Designing a minibinder for an anti-sigma factor antagonist

A serine sits near the start of a helix on the target, a putative anti-sigma factor antagonist from Verrucomicrobiota. In this protein family, the serine at this spot is typically the one that gets phosphorylated. Here it marks one end of a surface that a small helical protein, a minibinder, is designed to cover. Every structure and every outcome below comes from computation; nothing was measured in a laboratory.

Target sequence: MNISITQENGTVLVTLQGEIDECGAEEIKTQFREVAQRAPHAVAVDFAGVSHIGSAGIGKLLVFYKDLAMRGASLSLIRVPPLLYQLFCEMKLDTIFAITAHTGAPQANHAREQTPSLSP
Starting binder sequence: NSEEEDIRKFRRLQSMIFRLFVEIISVFIELKQTKDEERRKELRRELRKLQRKFEKLVELVNSEDLPEDRKEELKEILDDIYEILDDILPA

Folding the sequences together gives this model.
């Protein structure tokens, strides 16, 4: 699992790559602790490269949210793949995280632009 | 089949744990930010109710018919919850 941390326009961006298993959860715990100590105003966690996340990883996200919120900082999860997005909503994580689905293909966009009828 | 049932049980327990986790964090954050003593008393009572729900959920995880490695995964989350509760509701 790979983790990169960059600062972009006053926001810290954490990019995650691979599977977030028990070992990955310990890695993100360490990096999340370091990010919180930077006292950022906002953090975005990019999930585009994440194939799977286990319970331990989700738990570390929640602890990270608590730590950031206690410092007045916001947390968002961005580019979340559809299956992970659905999982996060089922757990009510969308009630505390700002969660943005992966921009690659919201299939639902077709509903606004499609008409089922042929033009006369 | 037995493997599909185990995954379903695991995801159900996982969902219950994370929903409780979210509730506890929400109350925890408000308690730390609120200065009104009457409101703080109400939030402590709410946290004690959530703590009792947490204890029942720990019992459920321990008793559930699941592979031990999946139980250990759920217990790691429960430990994170316990640390938050212990910080604010010391015996």
């Amino acid at each position: 699992m790979n983790i990169s941390i960059t600062q972009e326009n006053g926001t810290v961006l954490v990019t995650l790559q691979g599977e977030i298993d028990e070992c990955g959860a310990e890695e993100i715990k360490t990096q999340f602790r370091e990010v919180a100590q930077r006292a950022p105003h906002a953090v975005a966690v990019d999930f585009a490269g994440v194939s799977h996340i286990g319970s331990a990883g989700i738990g570390k996200l929640l602890v990270f949210y608590k730590d950031l919120a206690m410092r007045g900082a916001s947390l968002s999860l961005i580019r979340v793949p559809p299956l992970l997005y659905q999982l996060f909503c089922e757990m009510k994580l969308d009630t505390i995280f700002a969660i943005t689905a992966h921009t690659g293909a919201p299939q639902a966009n077709h509903a606004r632009e499609q008409t089922p009828s042929l033009s006369p | 089949n037995s493997e599909e049932e185990d995954i379903r049980k695991f995801r159900r327990l996982q969902s219950m744990i994370f929903r409780l986790f979210v509730e506890i964090i929400s109350v925890f954050i408000e308690l730390k930010q609120t200065k009104d003593e009457e409101r703080r008393k109400e939030l402590r009572r709410e946290l004690r109710k959530l703590q009792r729900k947490f204890e029942k959920l720990v019992e459920l995880v321990n008793s559930e018919d699941l592979p031990e490695d999946r139980k250990e995964e759920l217990k790691e989350i429960l430990d994170d919850i316990y640390e938050i509760l212990d910080d604010i509701l010391p015996a």

The serine is the target's Ser55. Beyond it lies a nonpolar patch of Ile58, Leu62 and Met91, bordered by the positively charged Lys60 and Lys66, with Tyr65, Ala69 and Met70 further along. The starting binder covers this surface with its first and third helices. On helix 1, Gln14 hydrogen bonds to Ser55, Phe18 and Phe21 pack on the nonpolar patch, and Phe28 lies against Lys66 and Met70. On helix 3, Glu76 and Asp80 form salt bridges with Lys60. This design is the first "current lead", and each variant is compared with the lead of its moment.

What happens with F10V + F28W + L74Y, two replacements on helix 1 and one on helix 3? Predicted binding is weaker, so the lead stays. The binder's Phe10 only grazed the target's Ser55, and Val10 makes no steady contact. Trp28 keeps Phe28's packing on Lys66 and Met70 and adds Ala69. Position 74 touches nothing steadily before or after. The contacts don't explain the drop, and no single replacement can be blamed.

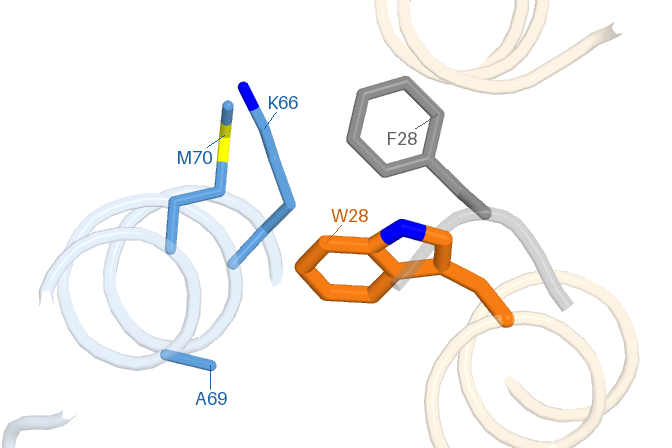
F28W beside the target's Lys66, Ala69 and Met70, with the old side chain gray, the new one orange and the target's residues blue. Throughout, dashed lines are the polar contacts of just the one model drawn; the text counts only contacts that most of the models share.

How does R11W + F21Y + Q33D on helix 1 compare? This variant is expected to be a weaker binder, and it is set aside. The binder's Trp11 gains only a light touch on the target's Ser119, where Arg11 had no steady contact. Tyr21 still packs on Leu62, as Phe21 did, while Asp33 loses Gln33's faint contact with Ala69. Tyrosine's added polarity may suit the nonpolar Leu62 less well, but the replacements were not separated.

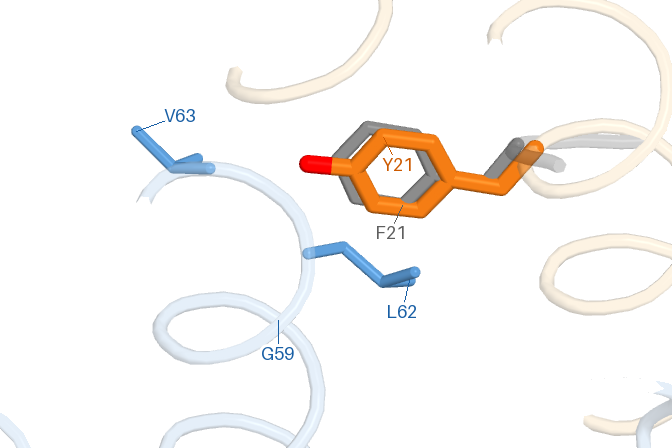
F21Y near the target's Gly59, Leu62 and Val63.

What does S15W do on helix 1? It is predicted to weaken binding, and the lead is kept. The binder's Ser15 brushes the target's Glu90, and Trp15 does no more than that, although nearby Phe21 picks up packing on Gly59. A likely reason is that the large aromatic side chain gets little contact in return for its bulk.

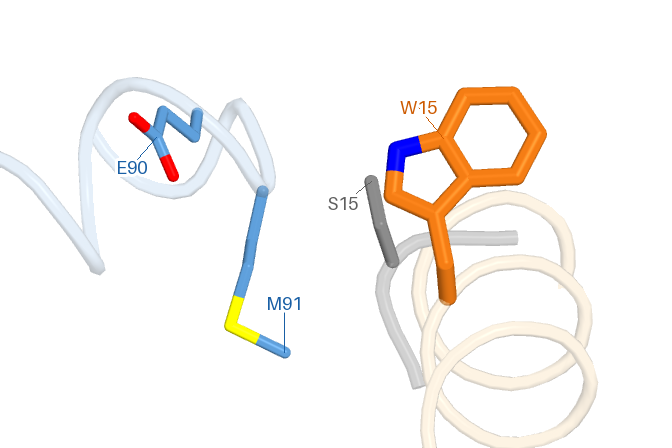
S15W near the target's Glu90 and Met91.

What about N1P + Q14E + K32M, which changes the binder's first residue and both ends of the helix 1 contact surface? Predicted binding is stronger, and this variant becomes the current lead. Glu14 keeps Gln14's hydrogen bond to the target's Ser55 but gives up packing on Met91. Met32 packs on Ala69 as well as Met70, where Lys32 reached only Met70. Pro1, like Asn1, touches nothing steadily. Uncharged methionine probably suits that nonpolar pair better than lysine, though the gain belongs to the set as a whole.

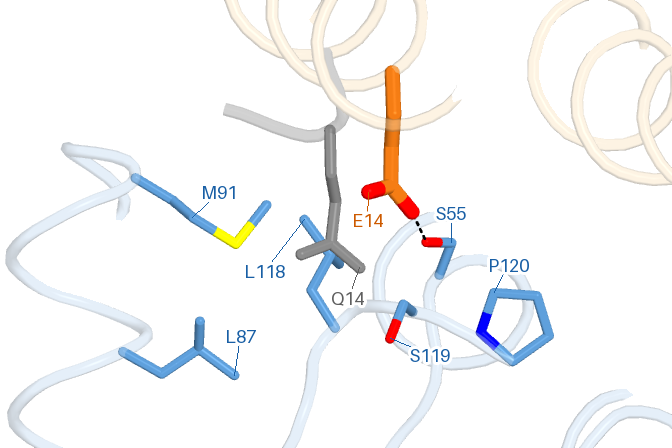
Q14E near the target's Ser55, Leu87, Met91, Leu118, Ser119 and Pro120.

What does F28L do to the new lead? Predicted affinity is lower, so it is not carried forward. The binder's Phe28 packs on the target's Lys66 and Met70, whereas Leu28 has no steady contact, and the whole binder settles in a different pose. Leucine's smaller, non-aromatic side chain may hold this spot less well, but the changed pose blurs the cause.

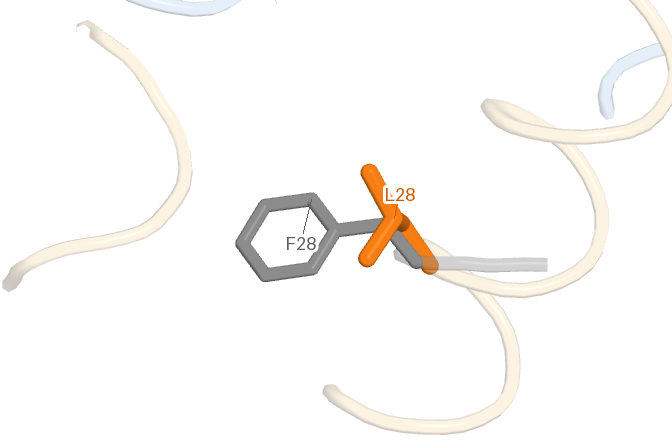
F28L, with the old binder laid onto the new pose; no target residue is close enough to be drawn.

And E83K, on helix 3? It is predicted to diminish binding by a large margin, and the lead is unchanged. The binder's Glu83 only grazes the target's Val63; Lys83 makes no steady contact, and the pose is different. Position 83 lies between Asp80 and Asp87, which pair with Lys60 and Lys66, so a new positive charge there is probably unwelcome.

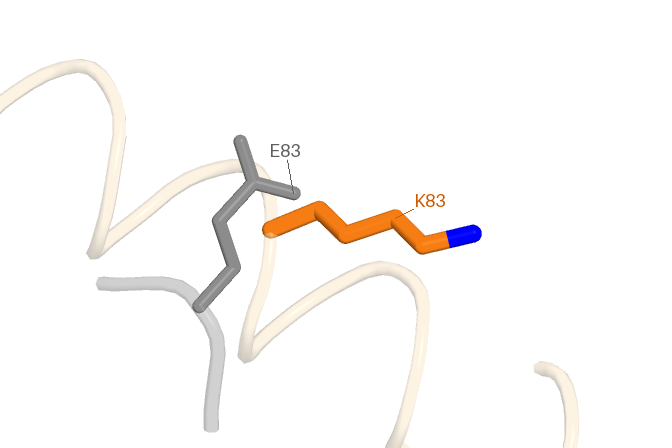
E83K, with the old binder laid onto the new pose; no target residue is close enough to be drawn.

What if a helix 3 acid loses its charge, as in E73Q? Predicted binding is much weaker, and the variant is dropped. The binder's Glu73 merely brushes the target's Glu22, and Gln73 makes no steady contact. The pose shifts, costing Phe21 its packing on Gly59 and Met32 its packing on Ala69 and Met70. Nothing in Glu73's own contacts explains so large a fall.

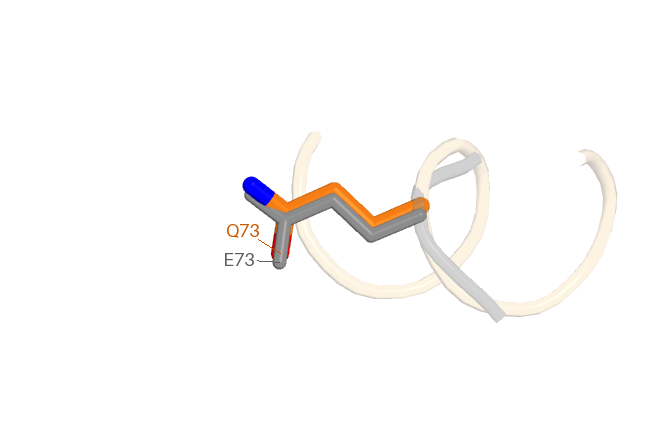
E73Q, with the old binder laid onto the new pose; no target residue is close enough to be drawn.

How does E14D + I29L + E83K fare? It is expected to be a far weaker binder, and the lead stands. In the lead, Glu14 hydrogen bonds to the target's Ser55, Ile29 packs on Tyr65 and Glu83 grazes Val63. The prediction does not settle on a reliable placement for the variant, so its new contacts cannot be read. E83K alone also brought a large loss, so it may account for much of this one.

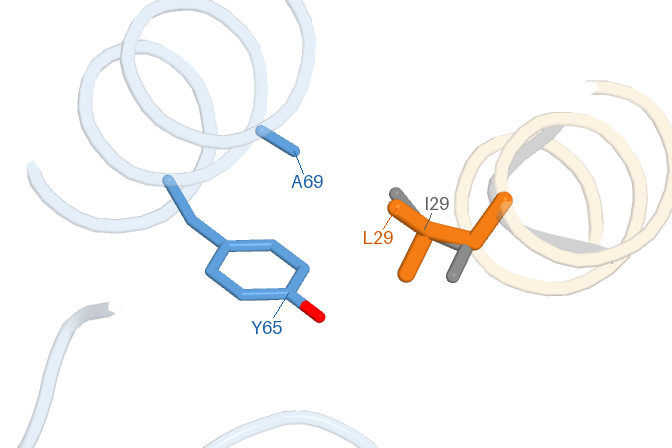
I29L, with the variant laid onto the earlier design's pose, near the target's Tyr65 and Ala69.

What about F18I + F28R + I84M? The variant is predicted to weaken binding greatly, and it goes no further. Ile18 keeps Phe18's packing on the target's Ile58 and Met91 and adds Leu93, but loses Ser55 and Leu62. Arg28 still packs on Met70, yet now sits near Lys66. Met84 keeps Ile84's contact with Lys66 and loses Val63. The pose shifts too, and Asp87's salt bridge with Lys66 disappears. Repulsion between Arg28 and Lys66 is a plausible contributor, though not an isolated one.

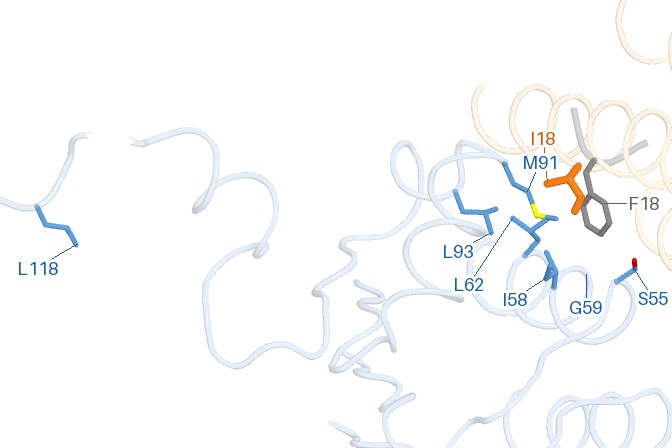
F18I near the target's Ser55, Ile58, Gly59, Leu62, Met91, Leu93 and Leu118.

Does R11S matter, near the start of helix 1? Predicted binding is essentially unchanged, and the lead is retained. Neither Arg11 nor Ser11 makes steady contact with the target, which fits a position outside the working interface.

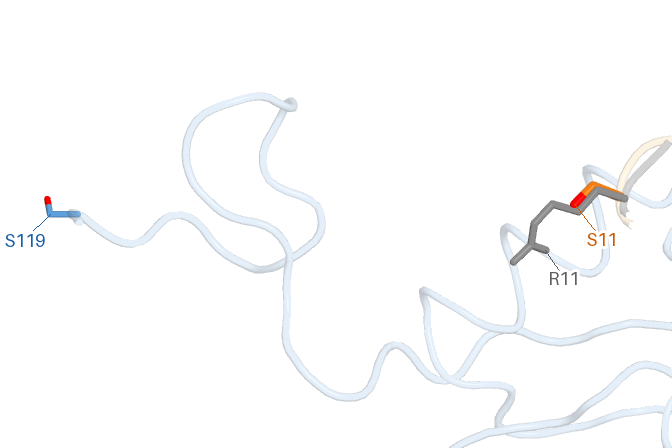
R11S near the target's Ser119.

What does I29N do in the middle of the helix 1 surface? It is predicted to strengthen binding, and it becomes the current lead. The binder's Ile29 packs on the target's Tyr65; Asn29 keeps that packing and adds a hydrogen bond to the same tyrosine. Ile25 also gains packing on Ile96, while Met32 loses its packing on Ala69 and Met70. Asparagine's polar side chain can make a bond that isoleucine's cannot, which probably helps.

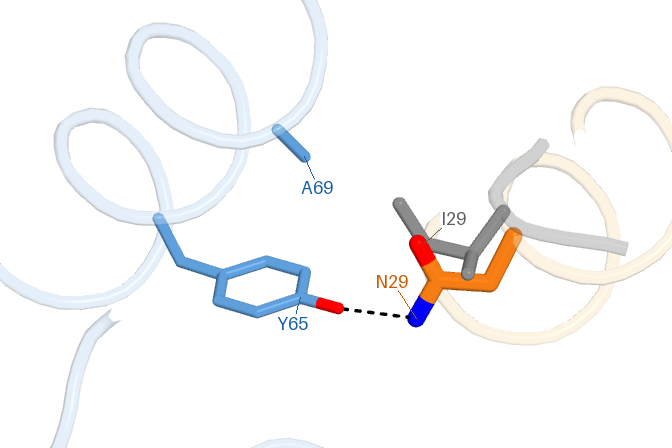
I29N near the target's Tyr65 and Ala69.

How does V22Y + D80F + I84E compare with this lead? Predicted affinity is far lower, so the lead remains. Tyr22 keeps Val22's packing on the target's Ile96 and adds Tyr65. Phe80 packs on Gly59, Lys60 and Val63 but cannot form Asp80's salt bridge with Lys60. Glu84 keeps Ile84's contact with Val63 and loses packing on Lys66. The pose shifts, and Asn29's hydrogen bond to Tyr65 is lost. Removing the charge that meets Lys60 may be part of the cost.

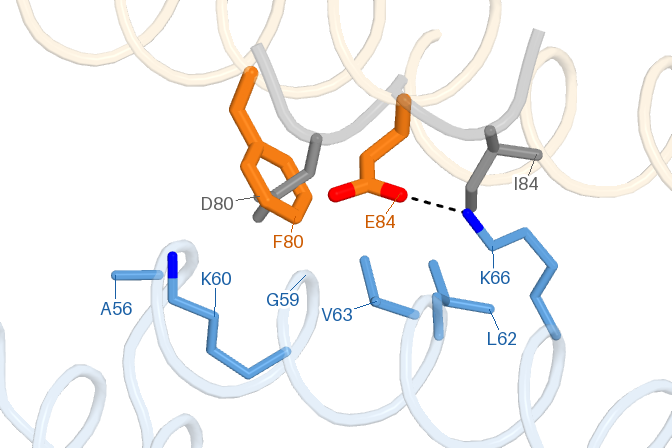
D80F and I84E near the target's Ala56, Gly59, Lys60, Leu62, Val63 and Lys66.

What does F28L do now that Asn29 is in place? Predicted binding holds level, and the lead is not replaced. The binder's Leu28 only grazes the target's Lys66, losing Phe28's packing there and on Met70. Met32 now packs on Ala69 and Met70, however, and Ile88 packs on Met70. These nonpolar neighbors may make up for the smaller side chain.

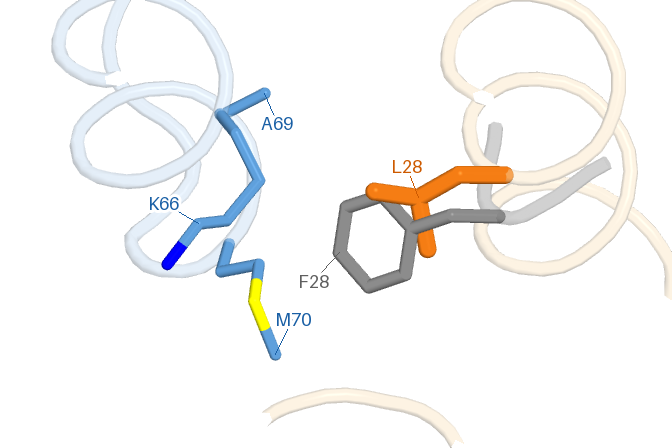
F28L near the target's Lys66, Ala69 and Met70.

And M32W + D80E + I84P? This is expected to be a much weaker binder, and it is not adopted. Trp32 packs on the target's Met70, where Met32 only touched Ala69. Glu80 keeps the salt bridge with Lys60 and gains Ala56, but loses Val63 and comes near the like-charged Glu26. Pro84 keeps Val63 and loses Lys66. Glu76's own salt bridge with Lys60 is also gone, which may contribute.

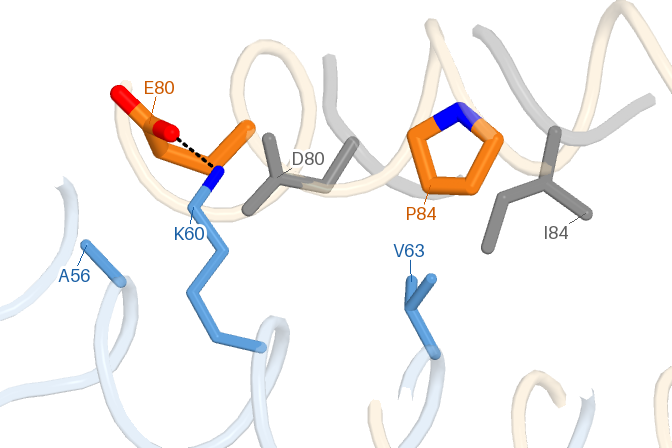
D80E and I84P, with the old binder laid onto the new pose, near the target's Ala56, Lys60 and Val63.

How about F18I + N29I + I84Q? Predicted affinity is about the same, so the lead stays. Ile18 keeps the target's Ser55, Ile58 and Met91 but loses Leu62. Ile29 packs on Ala69 and gives up both contacts with Tyr65. Gln84 keeps Val63 and Lys66 and adds a hydrogen bond to Lys66. Glu14 loses its hydrogen bond to Ser55, while Arg19 gains one to the backbone of Glu90. Polar gains may be offsetting the losses.

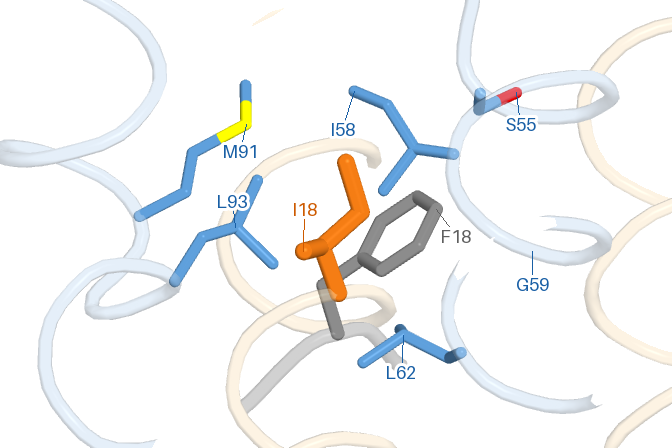
F18I near the target's Ser55, Ile58, Gly59, Leu62, Met91 and Leu93.

What does D80E do by itself? Predicted binding is weaker, and Asp80 is kept. The binder's Glu80 still forms a salt bridge with the target's Lys60 and packs on Val63, but no longer packs on Lys60. Glu76 loses its salt bridge with Lys60. The longer acid may disturb how the pair shares that lysine.

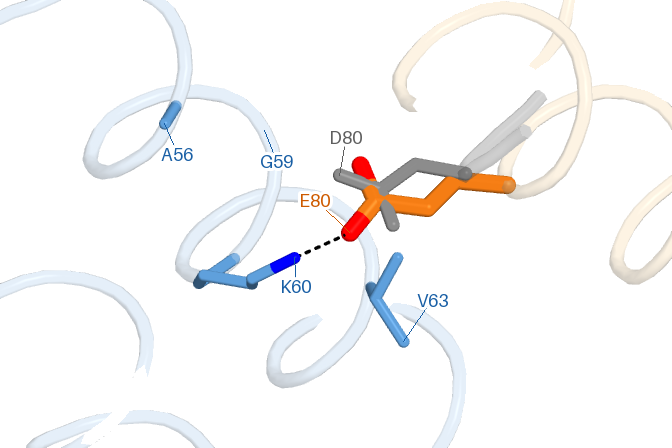
D80E near the target's Ala56, Gly59, Lys60 and Val63.

What about E14L + F21Y + N29P, all on helix 1? The variant is predicted to diminish binding severely, and the lead is unchanged. Leu14 still packs on the target's Ser55 but loses Glu14's hydrogen bond. Tyr21 keeps Leu62 and loses Gly59. Pro29 only grazes Tyr65 and Ala69, without Asn29's hydrogen bond. Those lost bonds may matter, but F18I + N29I + I84Q lost them too and held level, so they cannot be the whole story.

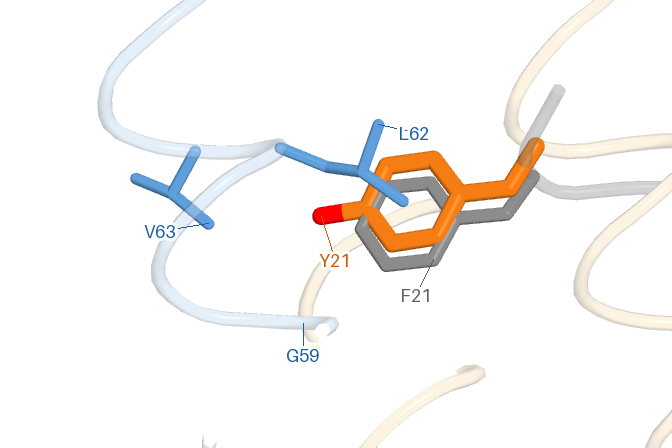
F21Y near the target's Gly59, Leu62 and Val63.

The overall best is therefore the lead carrying N1P + Q14E + K32M + I29N, and its predicted binding is far stronger than the starting design's.

Final binder sequence: PSEEEDIRKFRRLESMIFRLFVEIISVFNELMQTKDEERRKELRRELRKLQRKFEKLVELVNSEDLPEDRKEELKEILDDIYEILDDILPA

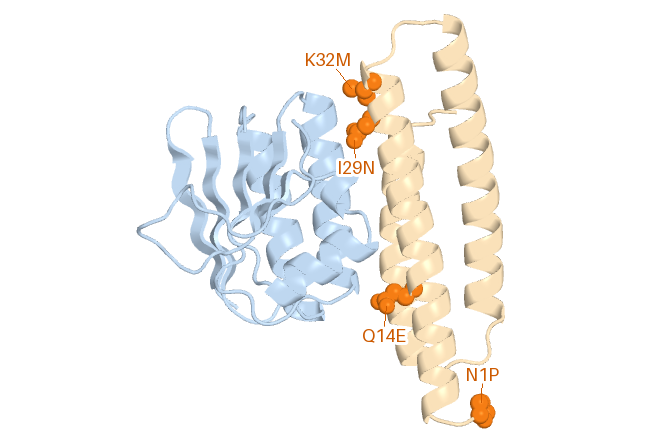
The whole final complex, with the target pale blue, the binder pale orange and the side chains that differ from the start as orange spheres.

What does this target want from a binder? The predictions favor a nonpolar helix 1 face with polar groups at chosen points, beside an acidic helix 3. At position 14, a side chain that can hydrogen bond to the target's Ser55 looks useful, and glutamate came with a gain, though never alone. Position 18 needs a nonpolar side chain over Ile58 and Met91; phenylalanine also covers Leu62, while isoleucine gave mixed results in combinations. Phenylalanine is the safer choice at 21, since tyrosine appeared only in weaker variants, always with other changes. At 28, a large nonpolar side chain suits Lys66 and Met70, but leucine's cost depends on the surrounding design. Asparagine at 29 has the clearest support, by pairing with Tyr65, even though isoleucine was tolerated in one combination.

On helix 3, Lys60 calls for acids at 76 and 80, and aspartate is favored over glutamate at 80. Isoleucine at 84 covers Val63 and Lys66; glutamine there came through one combination without loss. Keep glutamate at 73, although the reason is unclear. The main things to avoid are lysine at 83, which carried a large predicted penalty by itself, and tryptophan at 15, which added bulk without useful contact. Arginine at 28 is also a poor bet beside Lys66, though it was tried only in company.